The target was DNA ligase (ATP) from an uncultured Sphingosinicella species, possibly a single domain of it.

Target sequence: MISLNRTGCNRWVVLTRRYALKFPRPTSWRDFLVGLRNNLNEARDGNLSGRCPVIAKAPLGFAIVMPRARILTEIEFAGFDYHGFCREHKVQAEPKPDSFGVVAGRVVAVDYGW

Starting nanobody, numbered sequentially along the chain: QVQLVESGGGLVQAGGSLRLSCAASRSDFSFFYWGWYRQAPGKQRELVADIFPNGSTYYADSVKGRFTIARDNAKNTAYLQMNSLKPEDTAVYYCNADIQSPRGEDLWGQGTQVTVSS

The two are predicted to dock like this:
Amino acid sequence: MISLNRTGCNRWVVLTRRYALKFPRPTSWRDFLVGLRNNLNEARDGNLSGRCPVIAKAPLGFAIVMPRARILTEIEFAGFDYHGFCREHKVQAEPKPDSFGVVAGRVVAVDYGW
Amino acid sequence: QVQLVESGGGLVQAGGSLRLSCAASRSDFSFFYWGWYRQAPGKQRELVADIFPNGSTYYADSVKGRFTIARDNAKNTAYLQMNSLKPEDTAVYYCNADIQSPRGEDLWGQGTQVTVSS
């Protein structure tokens, strides 16, 4: 199944069964530039600990591909050591379930390029 | 070179209050994690409190409800308000600024002594 998530601030996300594809949001010049930056930052850091990996990318930040993570539930996030995780992995993530998911049995940050 | 300068330590009676400050000498620290650590003689340094750029805070159980961490990005300063102080809070308190980049290194202050008398 393929779906488009248009609820993100700076990026649209196309979800397939196995992958998340992220594109800069085209709704304003500011949003577009921030989306490019976020893609470039995620591509730069995507193989570091605690992060959902970036497995493919287009030039200049026009697209990135991640494995599709199962996003944490609110209950899972409530029990999650957010401060310890971010400090240990030196990762920037918002304190909400949508910022974290499970890939290959491990919790990872999924939106860390901002 | 960037330096962290702590101030506000000293001697105080049990039940008293102190406010520690940590100021960065230059640069914009708005994207840094600020932390306060303490080390009592013969013990390991422990995290007391931290504050993230997004305002999220953490407190060690031993200080929760008594200590409050804050940041002032305009002044590149972090604060630790310490209320209801106990003799077991006696330690050297260290300010830490943790760069949000995996490629950067932590910055540490020199430490400030806090002594709580009975």
């Amino acid at each position: 199944m393929i779906s488009l998530n248009r609820t993100g601030c700076n990026r649209w996300v196309v979800l397939t069964r196995r992958y998340a594809l992220k594109f800069p949001r085209p709704t304003s010049w500011r949003d577009f530039l921030v989306g490019l930056r976020n893609n470039l930052n995620e591509a730069r850091d995507g193989n570091l600990s605690g992060r959902c990996p970036v497995i493919a990318k287009a030039p200049l930040g026009f697209a990135i591909v991640m494995p599709r993570a199962r996003i944490l539930t609110e209950i899972e996030f409530a029990g999650f050591d957010y401060h310890g995780f971010c400090r240990e992995h030196k990762v920037q993530a918002e304190p909400k379930p949508d910022s974290f998911g499970v890939v290959a049995g491990r919790v990872v940050a999924v939106d860390y390029g901002w | 070179q960037v330096q962290l300068v702590e101030s506000g330590g000293g001697l105080v009676q049990a039940g008293g209050s102190l406010r520690l400050s940590c100021a960065a000498s230059r640069s914009d620290f708005s994207f840094f994690y600020w932390g306060w650590y303490r080390q009592a003689p013969g013990k390991q340094r422990e995290l007391v409190a931290d504050i993230f750029p997004n305002g999220s805070t953490y407190y060690a159980d031993s200080v929760k409800g008594r200590f409050t961490i804050a940041r002032d990005n305009a002044k590149n300063t972090a604060y630790l308000q310490m209320n209801s102080l106990k003799p077991e809070d006696t330690a050297v308190y260290y300010c830490n600024a943790d760069i949000q980049s995996p490629r950067g290194e932590d910055l540490w202050g020199q430490g400030t002594q806090v002594t709580v008398s009975s």

All structures and binding outcomes here were predicted by computation, and none was measured.

## Design 1: Y58Q

The binder's Y58, in CDR2, lay against target H83. With Y58Q, predicted affinity fell. No reliable pose emerged, but glutamine may have offered the histidine less surface than the aromatic ring had. The starting nanobody remained the working design.

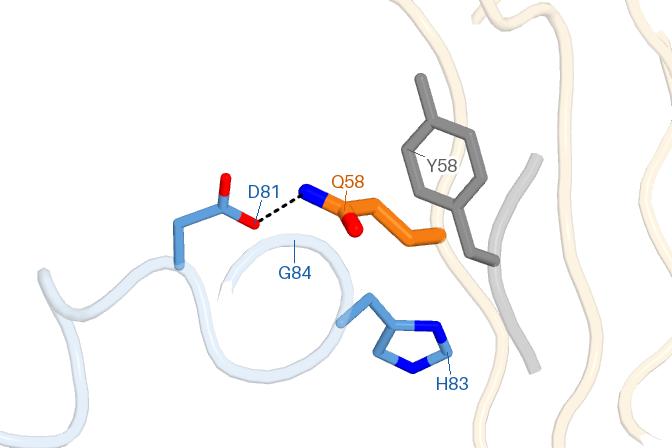
Y58Q near target H83, with the old side chain gray, the new one orange and target residues blue. Only one of the repeated predictions is pictured each time, with dashes for its possible hydrogen bonds; a bond that most other predictions lack is treated as absent in the text.

## Design 2: N54Y/Y58Q/D106S

In CDR2, N54 hydrogen-bonded to target Y82 and touched P95, while Y58 met H83. In CDR3, D106 formed a salt bridge with target K90. Replacing all three scored below the working design. The placement was uncertain, leaving no contacts to explain the loss.

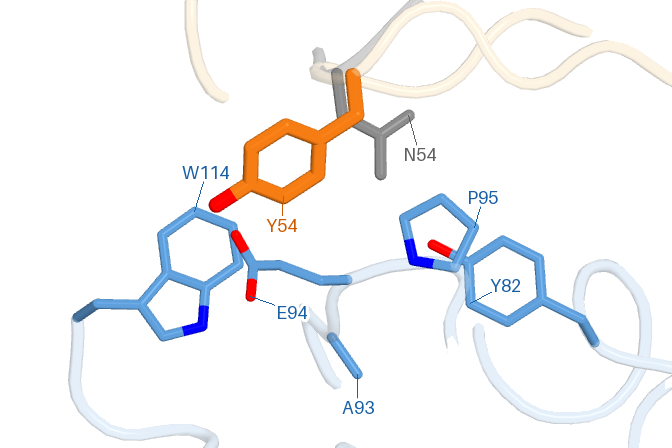
N54Y near target Y82, E94 and P95.

## Design 3: W34M/F52M/S56T

W34 of CDR1 only grazed target R87. In CDR2, F52 rested on the target's helical Y82, H83 and C86, and S56 hydrogen-bonded to H83. The combination was computed to be strongly unfavorable and gave no dependable pose. Losing either ring could have mattered, since W34 usually supports a nanobody's core.

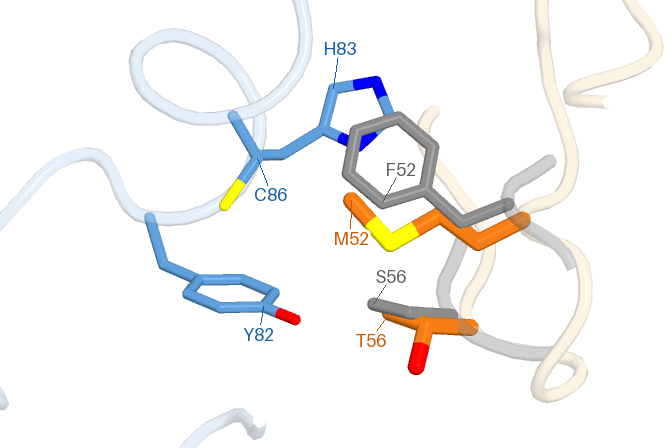
F52M and S56T beside target Y82, H83 and C86.

## Design 4: F52Y

This replacement added just a hydroxyl to the binder ring that covered target Y82, H83 and C86. Predicted affinity fell sharply. The complex could not be modelled with confidence, but the site may have lacked room or a polar partner for the hydroxyl.

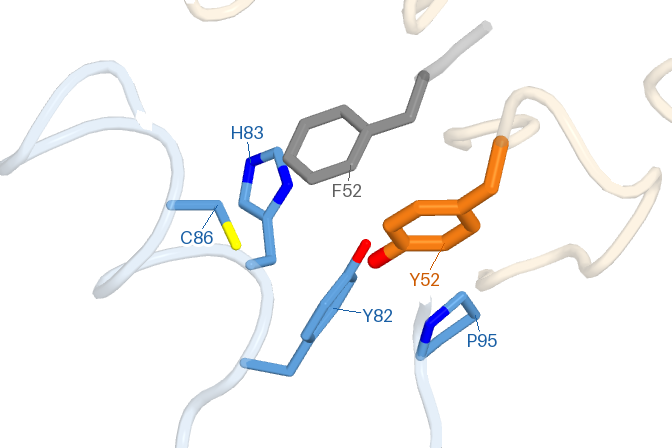
F52Y among target Y82, H83, C86 and P95.

## Design 5: Q100R

Q100 of CDR3 leaned on Q92 in a target loop. Arginine here had a large negative predicted effect. With no trustworthy pose, one can only suspect that a long, positive side chain fitted poorly near target K90.

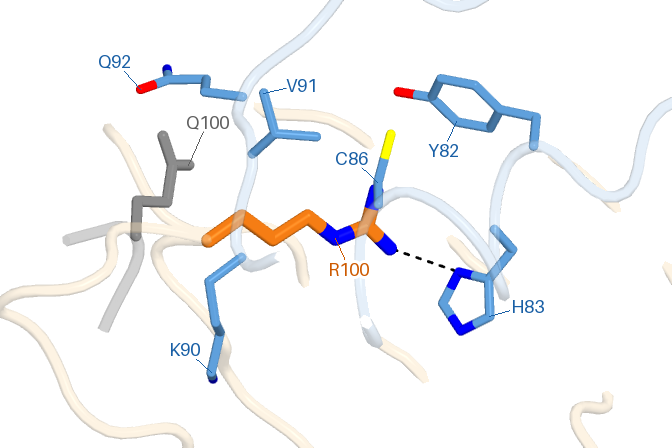
Q100R near target C86, K90, V91 and Q92.

## Design 6: F52M/S56T/I99R

The binder's F52 covered target Y82, H83 and C86, S56 bonded to H83, and I99 in CDR3 had no lasting contact. This design scored far below the working design, with no settled placement. It shared F52M/S56T with design 3, casting suspicion on that pair without separating them.

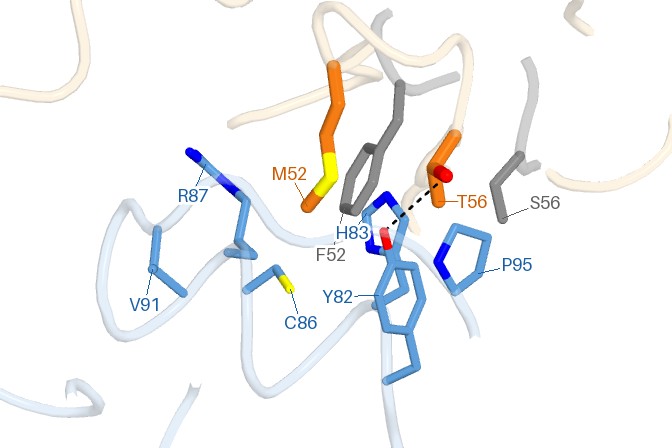
F52M and S56T near target Y82, H83, C86 and P95.

## Design 7: D106S

The binder's D106 was salt-bridged to target K90. With serine, predicted affinity was essentially unchanged, and the replacement was not kept. S106 made no persistent contact, while binder Y33 and N96 picked up contacts with target R87. The bridge seemed dispensable, perhaps because binder D98 also paired with K90.

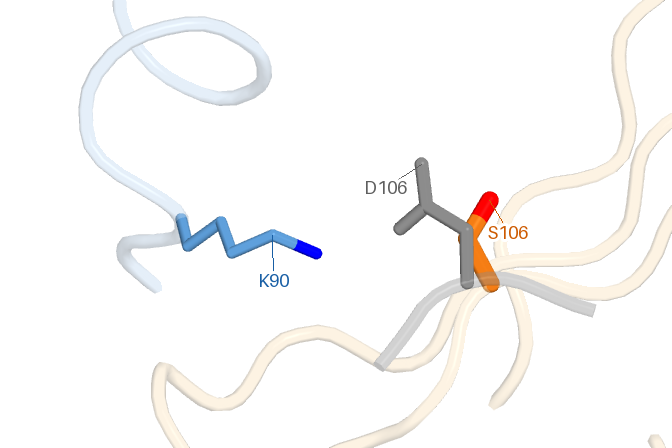
D106S beside target K90.

## Design 8: N54Y/Y58Q/Q100L

The binder's N54 contacted target Y82 and P95, Y58 lay on H83, and Q100 met Q92. Predicted affinity rose sharply, and this became the working design.

Y54 now lay along target E94 and P95, Q58 still touched H83, and L100 pressed against K90 and Q92. In CDR1, F31 gained a backbone hydrogen bond to target Q92 and touched W114, while Y33 traded its bond to the V91 backbone for contact with R87.

Leucine plausibly suited the nonpolar stretches of lysine and glutamine, as tyrosine suited the proline ring. Because N54Y/Y58Q had also appeared in the lower-scoring design 2, Q100L looked influential, but it was never tested alone.

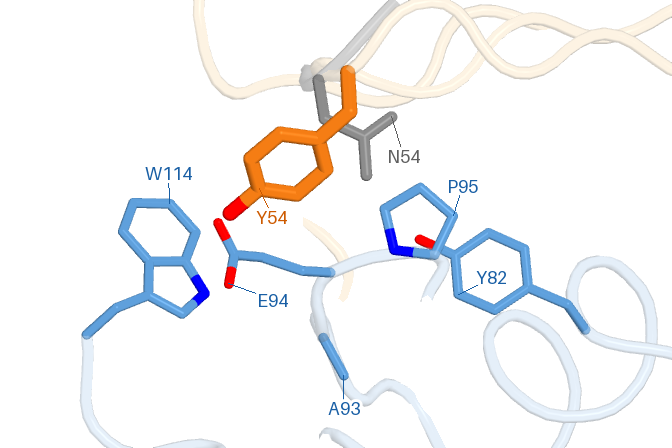
N54Y near target Y82, E94, P95 and W114.

## Design 9: Y33T/F52A/S101P

Binder Y33 rested on target R87, F52 covered Y82, H83 and C86, and S101 in CDR3 brushed K90. The predicted effect was strongly negative, and no reliable pose resulted. Removing two rings probably stripped cover from the target helix, though proline could also have distorted CDR3.

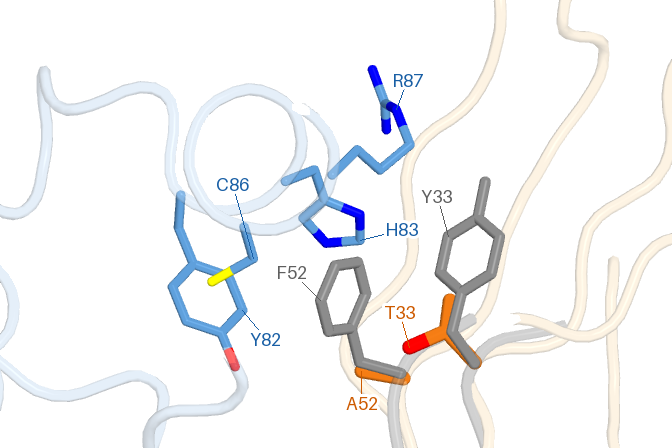
F52A and Y33T near target Y82, H83, C86 and R87, with the variant laid onto the earlier design's pose.

## Design 10: F32Y

F32 of CDR1 had no regular partner on the target. Tyrosine scored about level with the working design and was not adopted. Y32 found no partner either, which probably explained the indifference.

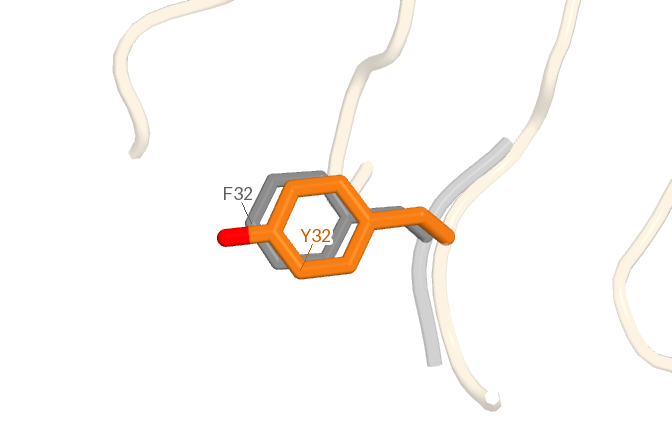
F32Y, with no target residue close enough to draw.

## Design 11: S56T

The binder's S56 hydrogen-bonded to target H83. Threonine was computed to be roughly neutral, so serine stayed. T56 preserved the bond and touched target P95; elsewhere, binder L100 reached C86 and F31 left W114. Keeping the hydroxyl apparently sufficed, making F52M the likelier liability of the earlier pair, although the background had changed.

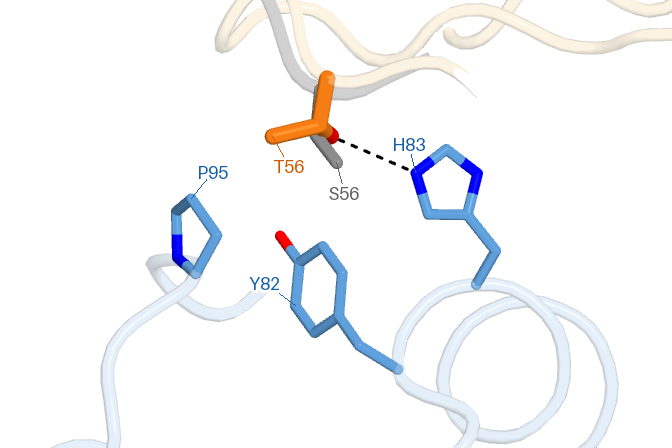
S56T near target Y82, H83 and P95.

## Design 12: F31Y/D50T/L100M

Binder F31 contacted target Q92 and W114, and L100 lay against K90 and Q92. D50 of CDR2 hydrogen-bonded to target H83 and salt-bridged R87. Predicted affinity fell steeply, and the pose was unresolved. Losing the acid beside R87 was one plausible cause among the three replacements.

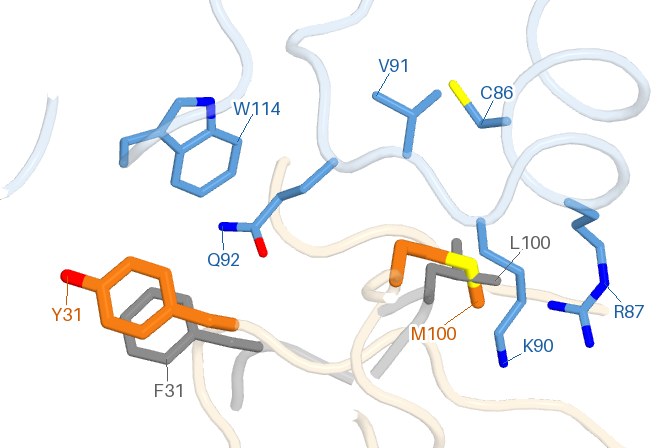
L100M and F31Y near target K90, Q92 and W114.

## Design 13: D50N/F52I/S56Y

In CDR2, D50 engaged target H83 and R87, F52 covered Y82, H83 and C86, and S56 bonded to H83. The design scored far below the working design. N50 only hydrogen-bonded to R87, while I52 and Y56 both lay against Y82 and P95. All three positions had let go of H83, which, along with the lost salt bridge, probably outweighed new contacts elsewhere.

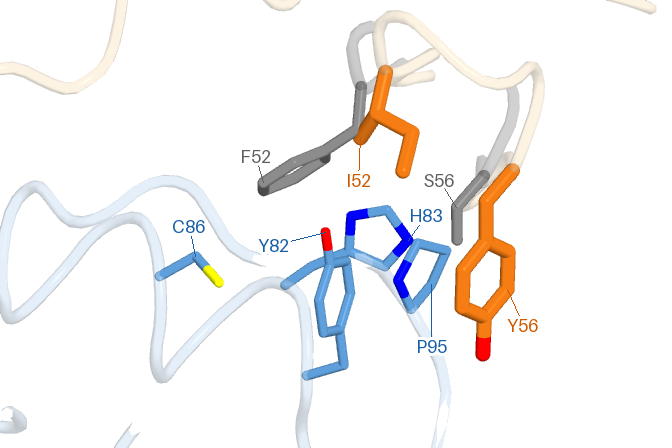
F52I and S56Y near target Y82, H83, C86 and P95.

## Design 14: S101V

The binder's S101 made only glancing contact with target K90. Valine was computed to be unfavorable. It came no more firmly against K90, and although binder G104 gained a backbone hydrogen bond to that lysine, R103 lost its salt bridge with target D45. The branched side chain may have shifted CDR3.

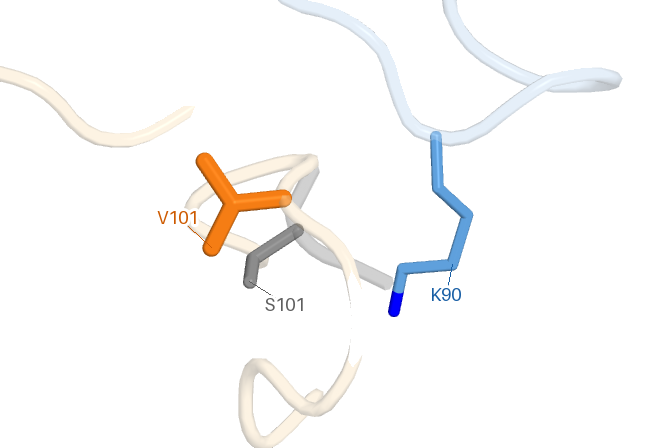
S101V beside target K90.

## Design 15: D98E/L100V/D106P

In CDR3, D98 salt-bridged target K90, L100 met K90 and Q92, and D106 by now hardly reached K90. The predicted effect was large and negative, with no credible pose. A longer acid, a shorter hydrophobic side chain or a rigid proline could each have upset the loop's fit.

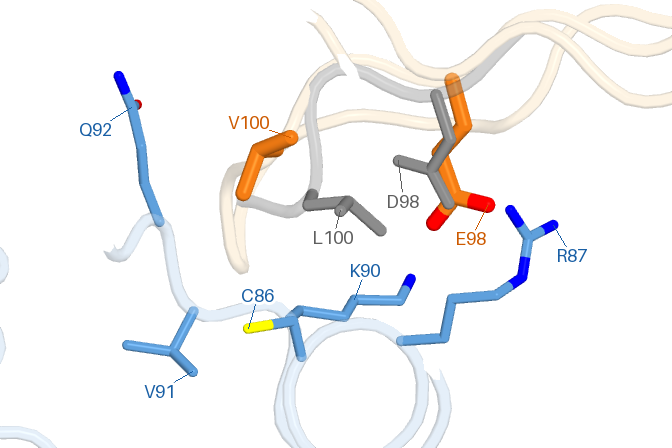
L100V and D98E near target R87, K90 and Q92.

## Design 16: F29I

F29 of CDR1 made no sustained contact with the target. With isoleucine, predicted affinity rose, and this became the working design.

I29 also stayed off the target, suggesting an indirect effect through the shape of CDR1. Binder F32 gained contact with target Q92, and Y33 and framework Y37 hydrogen-bonded to R87. Meanwhile, binder F31 lost its contacts and D50 its salt bridge.

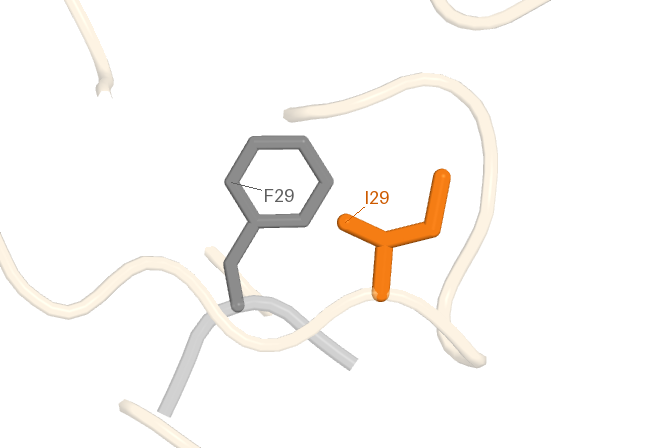
F29I, with the old binder laid onto the new pose and no target residue close enough to draw.

## The final design

The best design carried F29I/N54Y/Y58Q/Q100L. It scored far above the start, with a moderately confident predicted interface.

Final sequence: QVQLVESGGGLVQAGGSLRLSCAASRSDISFFYWGWYRQAPGKQRELVADIFPYGSTQYADSVKGRFTIARDNAKNTAYLQMNSLKPEDTAVYYCNADILSPRGEDLWGQGTQVTVSS

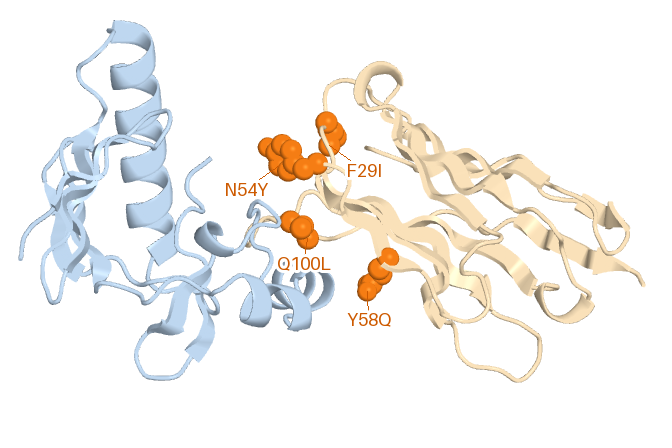
The final complex, with the target pale blue, the binder pale orange and side chains differing from the start as orange spheres.

## What the target wanted

The predictions favored phenylalanine at binder position 52, covering the target helix at Y82, H83, C86 and R87. Beside it, they favored hydrogen bonds to H83 from D50 and from a small hydroxyl side chain at 56, either serine or threonine.

The target's basic R87 and K90 were matched by acids and polar groups. Binder D98 finally bridged both, and Y33, Y37, N96 and the more dispensable D106 surrounded R87. At the tip of CDR3, R103 paired with target D45.

The highest-scoring designs also placed leucine at binder position 100, finally against target C86, R87, K90 and V91, and tyrosine at 54, against E94 and P95. These arrived together with Q58, which was unfavorable alone. Away from the interface, isoleucine was preferred to phenylalanine at 29.

The predictions argued against tyrosine at binder position 52, arginine at 100 and valine at 101. Other replacements of F52, and those of Y33, D50 and D98, appeared only in low-scoring combinations, so they warranted caution without individual blame.